Mutating an antibody against a bacterial tRNA methyltransferase

The surface this antibody covers is mostly helical, with a patch of aromatic and aliphatic side chains alongside a stretch rich in charged ones. It belongs to a tRNA methyltransferase from Bacillales, possibly just one domain of it. All structures and outcomes here are model predictions, untested by experiment.

Target: MKIFENIINHKINTITTDELLKYAKQFHIKITRQQAHDIANYLHGSNINIFDHSGRKTVIKEIAKIAGPETAKELNKLFVQFTK

Starting antibody Fv: VH: EVQLQESGPSLVKPSQTLSLTCSVTGDSDDKDYWSWIRKFPGNKLEYMGYINDEGSTYYHPSLKSRISITRDTSKNQHYLQLSSVTTEDTATYYCANIALDYWGEGTLVTVSA VL: DIVLTQSPATLSVTPGDSVSLSCRASQSVVRILHWYQQKSHESPRLLIKYASILESGIPSRFSGSGSGTDFTLSINSVETEDFGMYFCQQDLNLPETFGGGTKLEIK

In silico complex, binder last:
Amino acid sequence: MKIFENIINHKINTITTDELLKYAKQFHIKITRQQAHDIANYLHGSNINIFDHSGRKTVIKEIAKIAGPETAKELNKLFVQFTK
Amino acid sequence: EVQLQESGPSLVKPSQTLSLTCSVTGDSDDKDYWSWIRKFPGNKLEYMGYINDEGSTYYHPSLKSRISITRDTSKNQHYLQLSSVTTEDTATYYCANIALDYWGEGTLVTVSA
Amino acid sequence: DIVLTQSPATLSVTPGDSVSLSCRASQSVVRILHWYQQKSHESPRLLIKYASILESGIPSRFSGSGSGTDFTLSINSVETEDFGMYFCQQDLNLPETFGGGTKLEIK
Repeated sequence: MKIFENIINHKINTITTDELLKYAKQFHIKITRQQAHDIANYLHGSNINIFDHSGRKTVIKEIAKIAGPETAKELNKLFVQFTK
Repeated sequence: EVQLQESGPSLVKPSQTLSLTCSVTGDSDDKDYWSWIRKFPGNKLEYMGYINDEGSTYYHPSLKSRISITRDTSKNQHYLQLSSVTTEDTATYYCANIALDYWGEGTLVTVSA
Repeated sequence: DIVLTQSPATLSVTPGDSVSLSCRASQSVVRILHWYQQKSHESPRLLIKYASILESGIPSRFSGSGSGTDFTLSINSVETEDFGMYFCQQDLNLPETFGGGTKLEIK
């Protein structure tokens, strides 16, 4: 499913602050606008492959630095939902 | 819980500007992001655009030349303006939160000579 | 724009029947596909988010499946309160788009 993975990875790597806040609200994940901005900036241009186990772990660690470990755990659930 | 209510004229003449207000009451994490959606006769739904908490907007490309979404945070209101209307703009207009899980009751606007 | 095509346009059933409604996307939306119900004189109501996640307060007779371009909303044992319009909506790319709807009506 390379085409499927490419679409998700592209969305993650280009996600805007507004989009991230929208998706977080839909999954009942509380993040502030500043946190969403910082996460989106980290993701932008990073070429992260969230379907790669190592790549996803790196992303989650960085999100935990920005928004705390509980928020990172919830966002990981969101990423996993897209991979099923 | 959040409540949304659309208001404005139910009849607008062709070439005029359609102007609607969405009034937001209640408690919601979504207060700062609001969307407009319309439903045409024949049950077609069209996402029109949104305004975010900083006042930045997104507009559907087909409406970009005619649409304006603005807000007044002190009144908990946001507004839709659609200029140069034709009979093809006859629709029920809804405001909703960005996640589209809270919708207003909708208001029918008829564009007729 | 991503076009969503719903079929059938109208589905006439008797309460107690089980039904499936189809939504097909012009390009993959992965699983970022939501389902709404709209009854006469009411606003749309979110039923299913992300293809298969049941919204809080929605009866378990509703379920969703699919990914990519082909999605299904299923109602197990239709009740009289279920008649109305059903719309799918994609949320992967702006502009967000809706399907043309399926009318579920009493036979």

Numbering runs sequentially along each chain, without an antibody numbering scheme. Antibody residues are marked heavy or light, and unmarked ones belong to the target. Each mutant is compared with the parent sequence, the best design up to that point.

1. The first mutant changes K to Y at heavy position 31, in CDR-H1. The predicted verdict is an improved binder. The lysine has no steady partner, whereas the tyrosine lies against L21, and heavy D29 gains a salt bridge to K25. A ring probably suits this leucine better than a flexible, charged chain does. This mutant becomes the parent sequence.

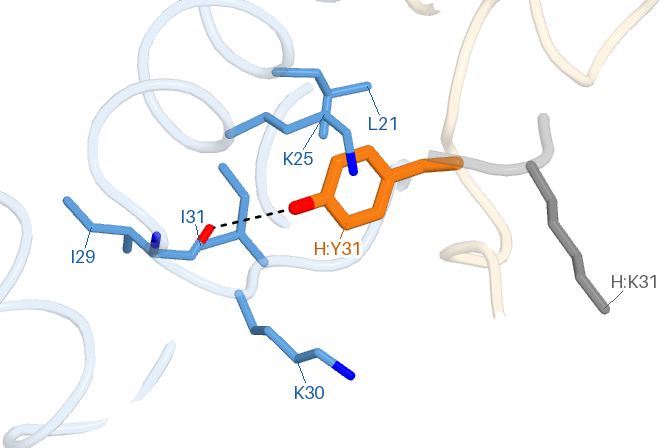
Heavy K31Y near L21, K25 and I29, with the old binder laid onto the new pose, the old side chain gray, the new one orange and target residues blue. The close-ups each come from a single predicted structure, whose polar contacts are dashed; the text follows the consensus of the predictions, so the two can differ.

2. With Y to I at heavy 31, I to Q at light 53 and L to W at light 92, predicted binding drops sharply. In the parent, heavy Y31 meets L21, light I53 grazes Q81, and light L92 rests against K11 with a backbone hydrogen bond. The mutant cannot be placed confidently, so no single mutation can be blamed.

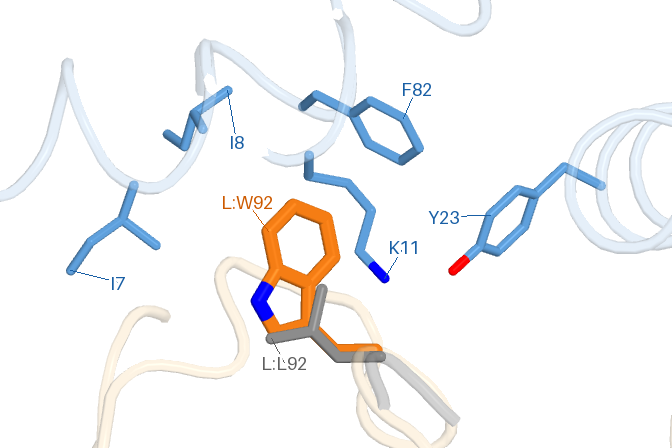
Light L92W, with I7, I8, K11, Y23 and F82.

3. Set against the parent, D to W at heavy 53 is expected to bind far more weakly. The aspartate in CDR-H2 forms a salt bridge with R33. Tryptophan touches R33 and L21 but cannot pair charges, and the heavy Y33 hydrogen bond to R33 and heavy D29 bridge to K25 also go. Added bulk seems a poor trade for charge.

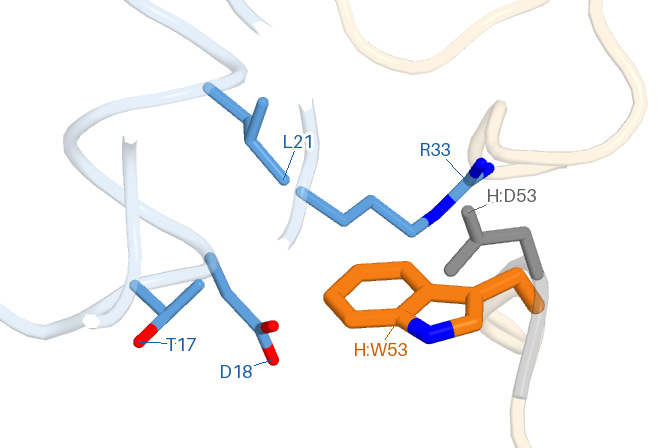
Heavy D53W, with T17, D18, L21 and R33.

4. As a variant of the parent, Y to F at light 50 is predicted to be about equally effective. This CDR-L2 ring loses its hydrogen bond to Q26, stays against Q26, F27 and F82, and adds Y23. The hydroxyl appears dispensable in these aromatic surroundings. The parent is unchanged.

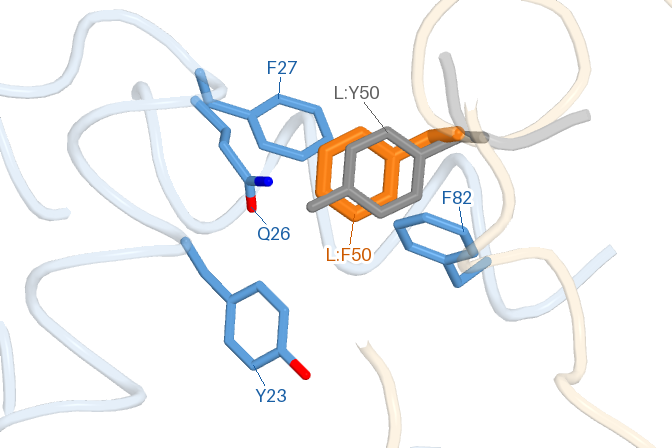
Light Y50F, with Y23, Q26, F27 and F82.

5. For E to F at heavy 54, the computed verdict is a badly impaired binder. Phenylalanine still touches R33, but the glutamate's salt bridge is gone. As at heavy 53, the arginine seems to want an opposite charge more than a ring.

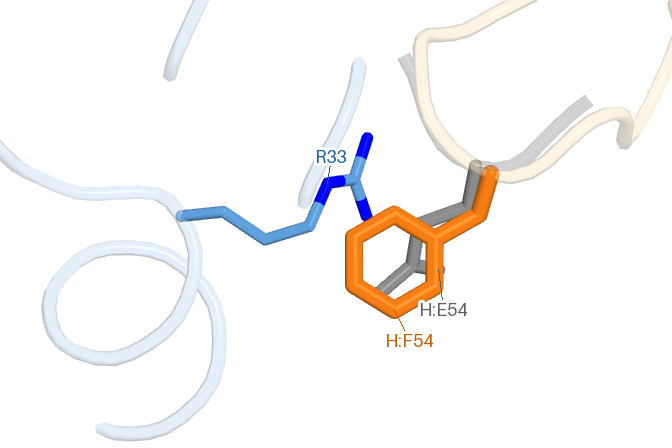
Heavy E54F, with R33.

6. If the heavy chain takes D to T at position 30, Y to K at 31 and Y to K at 33, modelled binding falls steeply. Heavy 30 has no steady contact either way, and heavy 31 gives up L21. Heavy K33 still touches L21 but replaces hydrogen bonds to D18 and R33 with a positive charge near R33. Repulsion and the undoing of the first gain may both contribute.

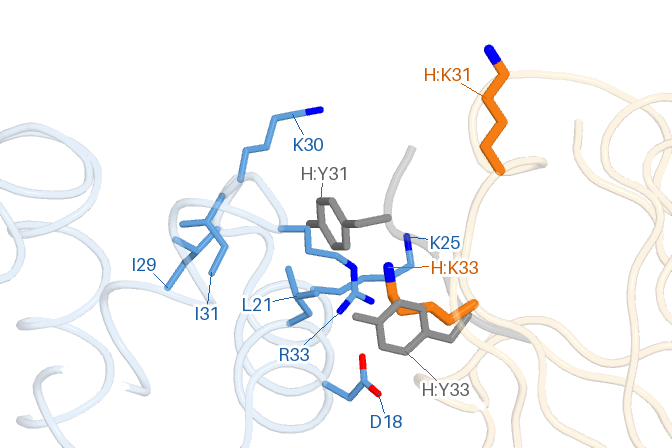
Heavy Y33K and Y31K, with D18, L21, K25 and R33.

7. Next come E to A at heavy 54, D to Y at light 91 and N to E at light 93, and the mutant is predicted to bind far more weakly than the parent. It has no reliable pose. Light N93 only brushes K11, but heavy E54 pairs with R33, and light D91 pairs with K22 and hydrogen-bonds to Y23 and Q26. Removing both salt bridges is a plausible cause.

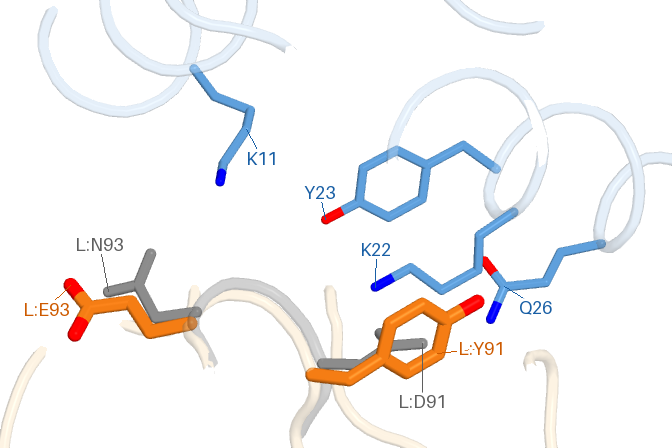
Light D91Y and N93E laid onto the earlier design's pose, with K11, K22, Y23 and Q26.

8. A light chain with V to W at position 30, R to D at 31 and K to N at 49 makes a much weaker binder in the model. In the parent, light V30 nestles against F4, I7 and I8, while light R31 and light K49 hydrogen-bond to the backbones of K84 and Q26. With no trustworthy pose for the mutant, crowding and lost hydrogen bonds remain guesses.

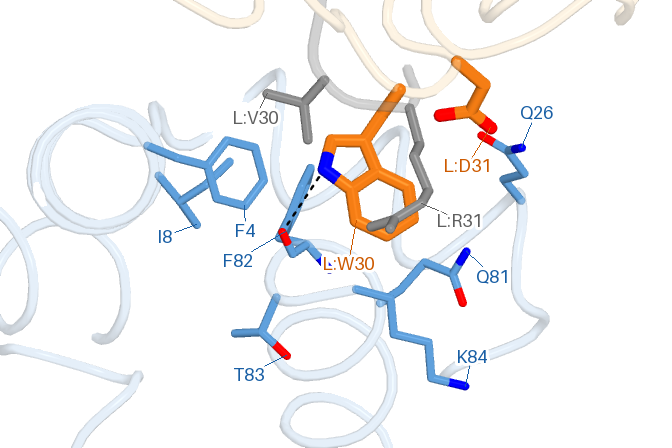
Light V30W and R31D, with F4, I8, Q81, F82 and K84.

9. For D to Y at heavy 32, Y to D at heavy 50 and A to N at heavy 99, the prediction is a severely impaired binder. Heavy D32 bridges to K25 in the parent, heavy Y50 hydrogen-bonds to D18, and heavy A99 skims K25 and Q26. The mutant's placement is uncertain, though losing a bridge and putting an acid near D18 could both hurt.

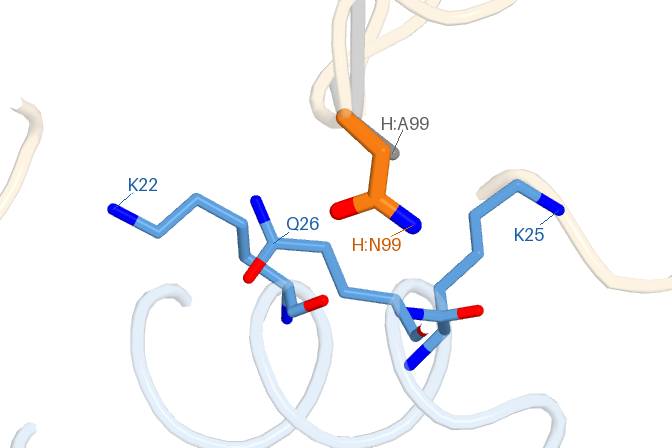
Heavy A99N laid onto the earlier design's pose, with K22, K25 and Q26.

10. With Y to A at heavy 33, predicted binding stays about flat. The tyrosine hydrogen-bonds to D18 and R33 and leans on D18 and L21, and alanine keeps none of this. Heavy N52 gains contact with D18, but the contacts do not really explain so small an effect. The parent stays.

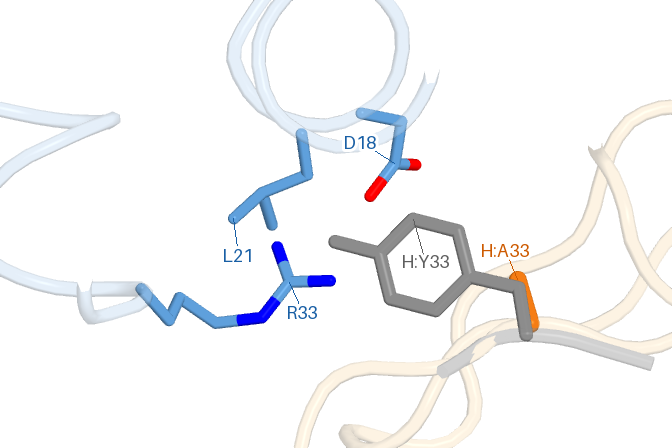
Heavy Y33A, with D18, L21 and R33.

11. Combining Y to F at heavy 33, S to M at light 28 and Y to F at light 50 gives a mutant expected to bind tighter than the parent. Both rings lose their hydrogen bonds but stay packed, and light F50 trades F82 for Y23 and L78. Light M28 settles onto F4 and I7, which serine hardly reaches. That hydrophobic contact is a plausible source of the gain, but it is never tested alone. All three mutations carry forward.

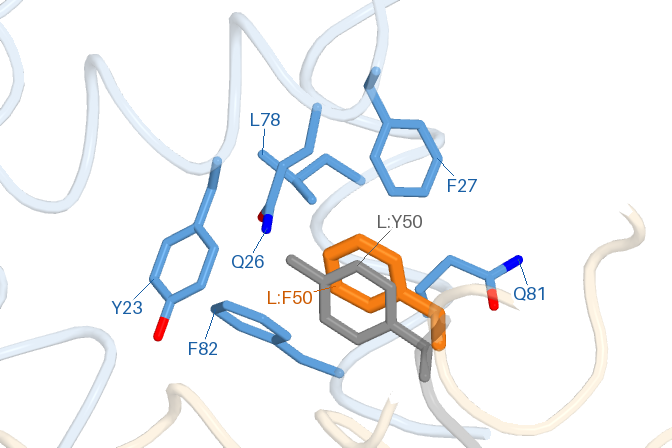
Light Y50F, with Y23, Q26, F27, L78, Q81 and F82.

12. As a variant of this new parent, E to D at heavy 54 with A to V at heavy 99 and V to F at light 30 is a far weaker predicted binder. The shorter acid loses its bridge to R33, while heavy V99 presses against K22, K25 and Q26. Light F30 swaps F82 for I7, as light M28 loses I7 and light I32 loses Y23. Short reach, crowding or both may be responsible.

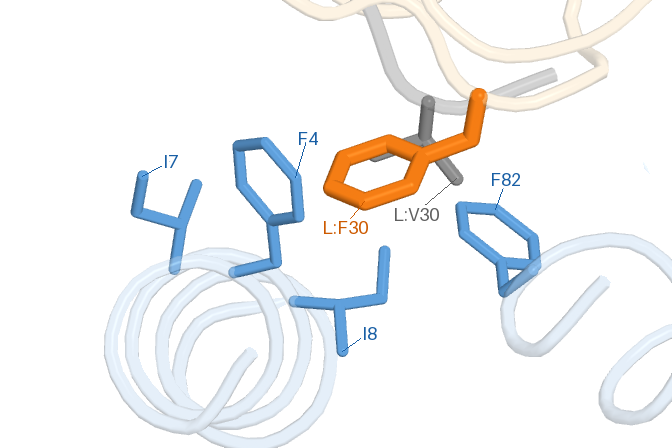
Light V30F, with F4, I7, I8 and F82.

13. For Y to R at heavy 50, the computed verdict is a roughly equivalent binder. Tyrosine lies against D18 and hydrogen-bonds to it, while arginine only grazes it despite the opposite charge. This contact apparently contributes little, and the parent keeps its tyrosine.

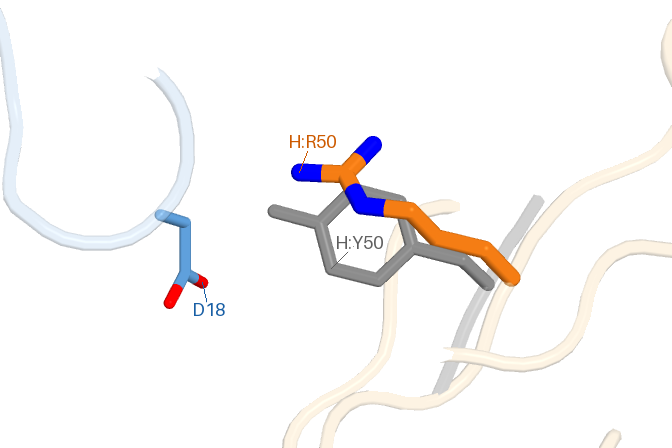
Heavy Y50R, with D18.

14. If N becomes K at heavy 52, binding is expected to go down. The asparagine's hydrogen bond to D18 turns into a salt bridge, but the lysine also sits near R33. Heavy Y50 loses its packing with D18, and heavy E54 its packing with R33. Repulsion and disturbed neighbors probably outweigh the new pair.

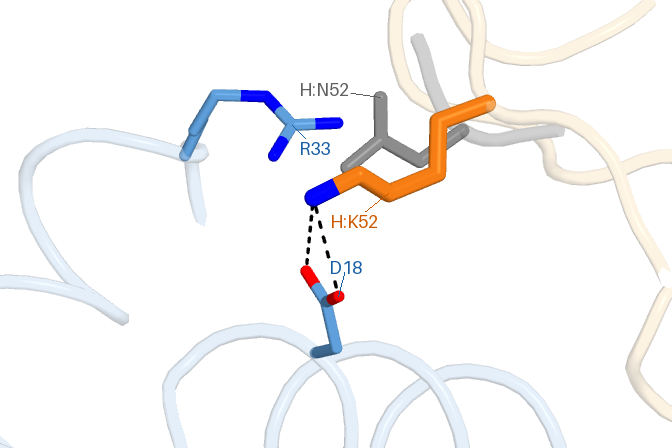
Heavy N52K, with D18 and R33.

15. Compared with the parent, V to A at light 30 is predicted to bind tighter. Alanine keeps the valine's contacts with F4 and F82 and gives up I8, so the contacts alone do not explain the gain. A smaller side chain may let CDR-L1 sit more comfortably, which would also fit the poor showing of mutants with rings here. This becomes the parent sequence.

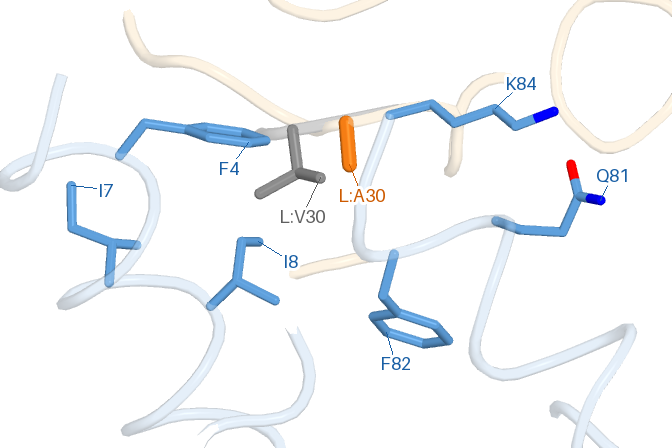
Light V30A, with F4, I7, I8, Q81, F82 and K84.

16. The mutant with L to T at light 92 is a weaker binder in the model. The leucine in CDR-L3 fits against I8, K11 and F82, with backbone hydrogen bonds to K11 and Y23. Threonine keeps only the bond to K11, and heavy Y31 loses hydrogen bonds to the backbones of I29 and I31. A short, polar side chain probably underfills this site.

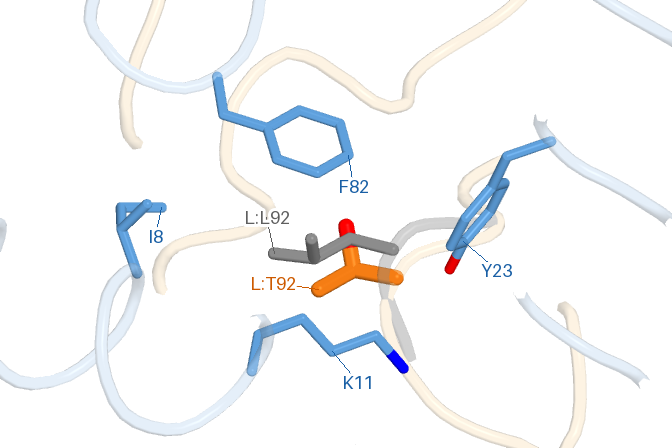
Light L92T, with I8, K11, Y23 and F82.

17. For F to Y at heavy 33, the predicted verdict is a binder about equal to the parent. The ring stays against D18 and L21, and the hydroxyl restores hydrogen bonds to D18 and R33. Those bonds may only repay the cost of shedding water. The phenylalanine is kept.

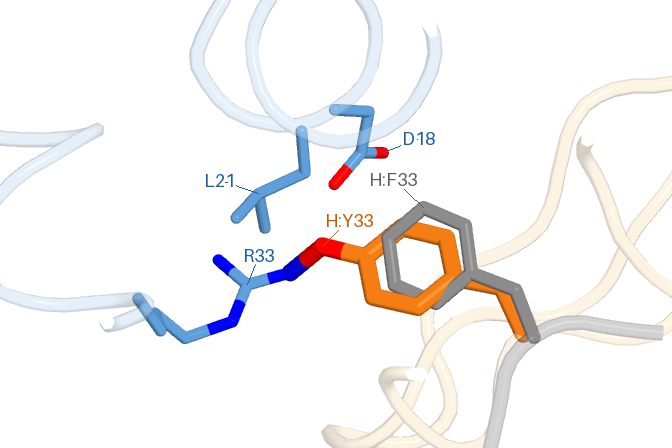
Heavy F33Y, with D18, L21 and R33.

The best design is mutant 15, predicted to bind far better than the start, with a confidently modelled interface. It carries K to Y at heavy 31, Y to F at heavy 33, S to M at light 28, V to A at light 30 and Y to F at light 50.

Final design: VH: EVQLQESGPSLVKPSQTLSLTCSVTGDSDDYDFWSWIRKFPGNKLEYMGYINDEGSTYYHPSLKSRISITRDTSKNQHYLQLSSVTTEDTATYYCANIALDYWGEGTLVTVSA VL: DIVLTQSPATLSVTPGDSVSLSCRASQMVARILHWYQQKSHESPRLLIKFASILESGIPSRFSGSGSGTDFTLSINSVETEDFGMYFCQQDLNLPETFGGGTKLEIK

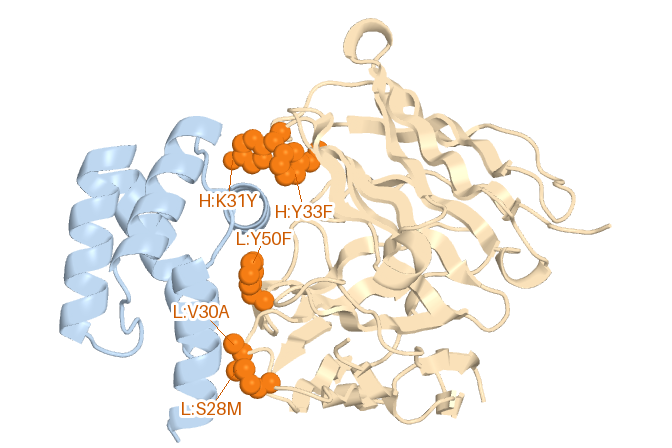
The final complex, with the target pale blue, the binder pale orange and side chains that differ from the start as orange spheres.

On the charged side of this target, the predictions favor aspartate at heavy 53 and glutamate at heavy 54, both paired with R33, and tyrosine at heavy 31 against L21. Light D91 and light E96 pair with K22, and heavy D29 with K25, though none is tested alone. On the hydrophobic side, they favor leucine at light 92 and a small alanine at light 30, with methionine at light 28 a plausible help. Light 50 accepts either phenylalanine or tyrosine, and heavy 33 and heavy 50 tolerate considerable change.

The predictions argue against replacing the acids at R33 with rings, bringing lysine near that arginine, or putting threonine at light 92. Bulk at light 30 also looks risky, although that evidence comes from combined mutations.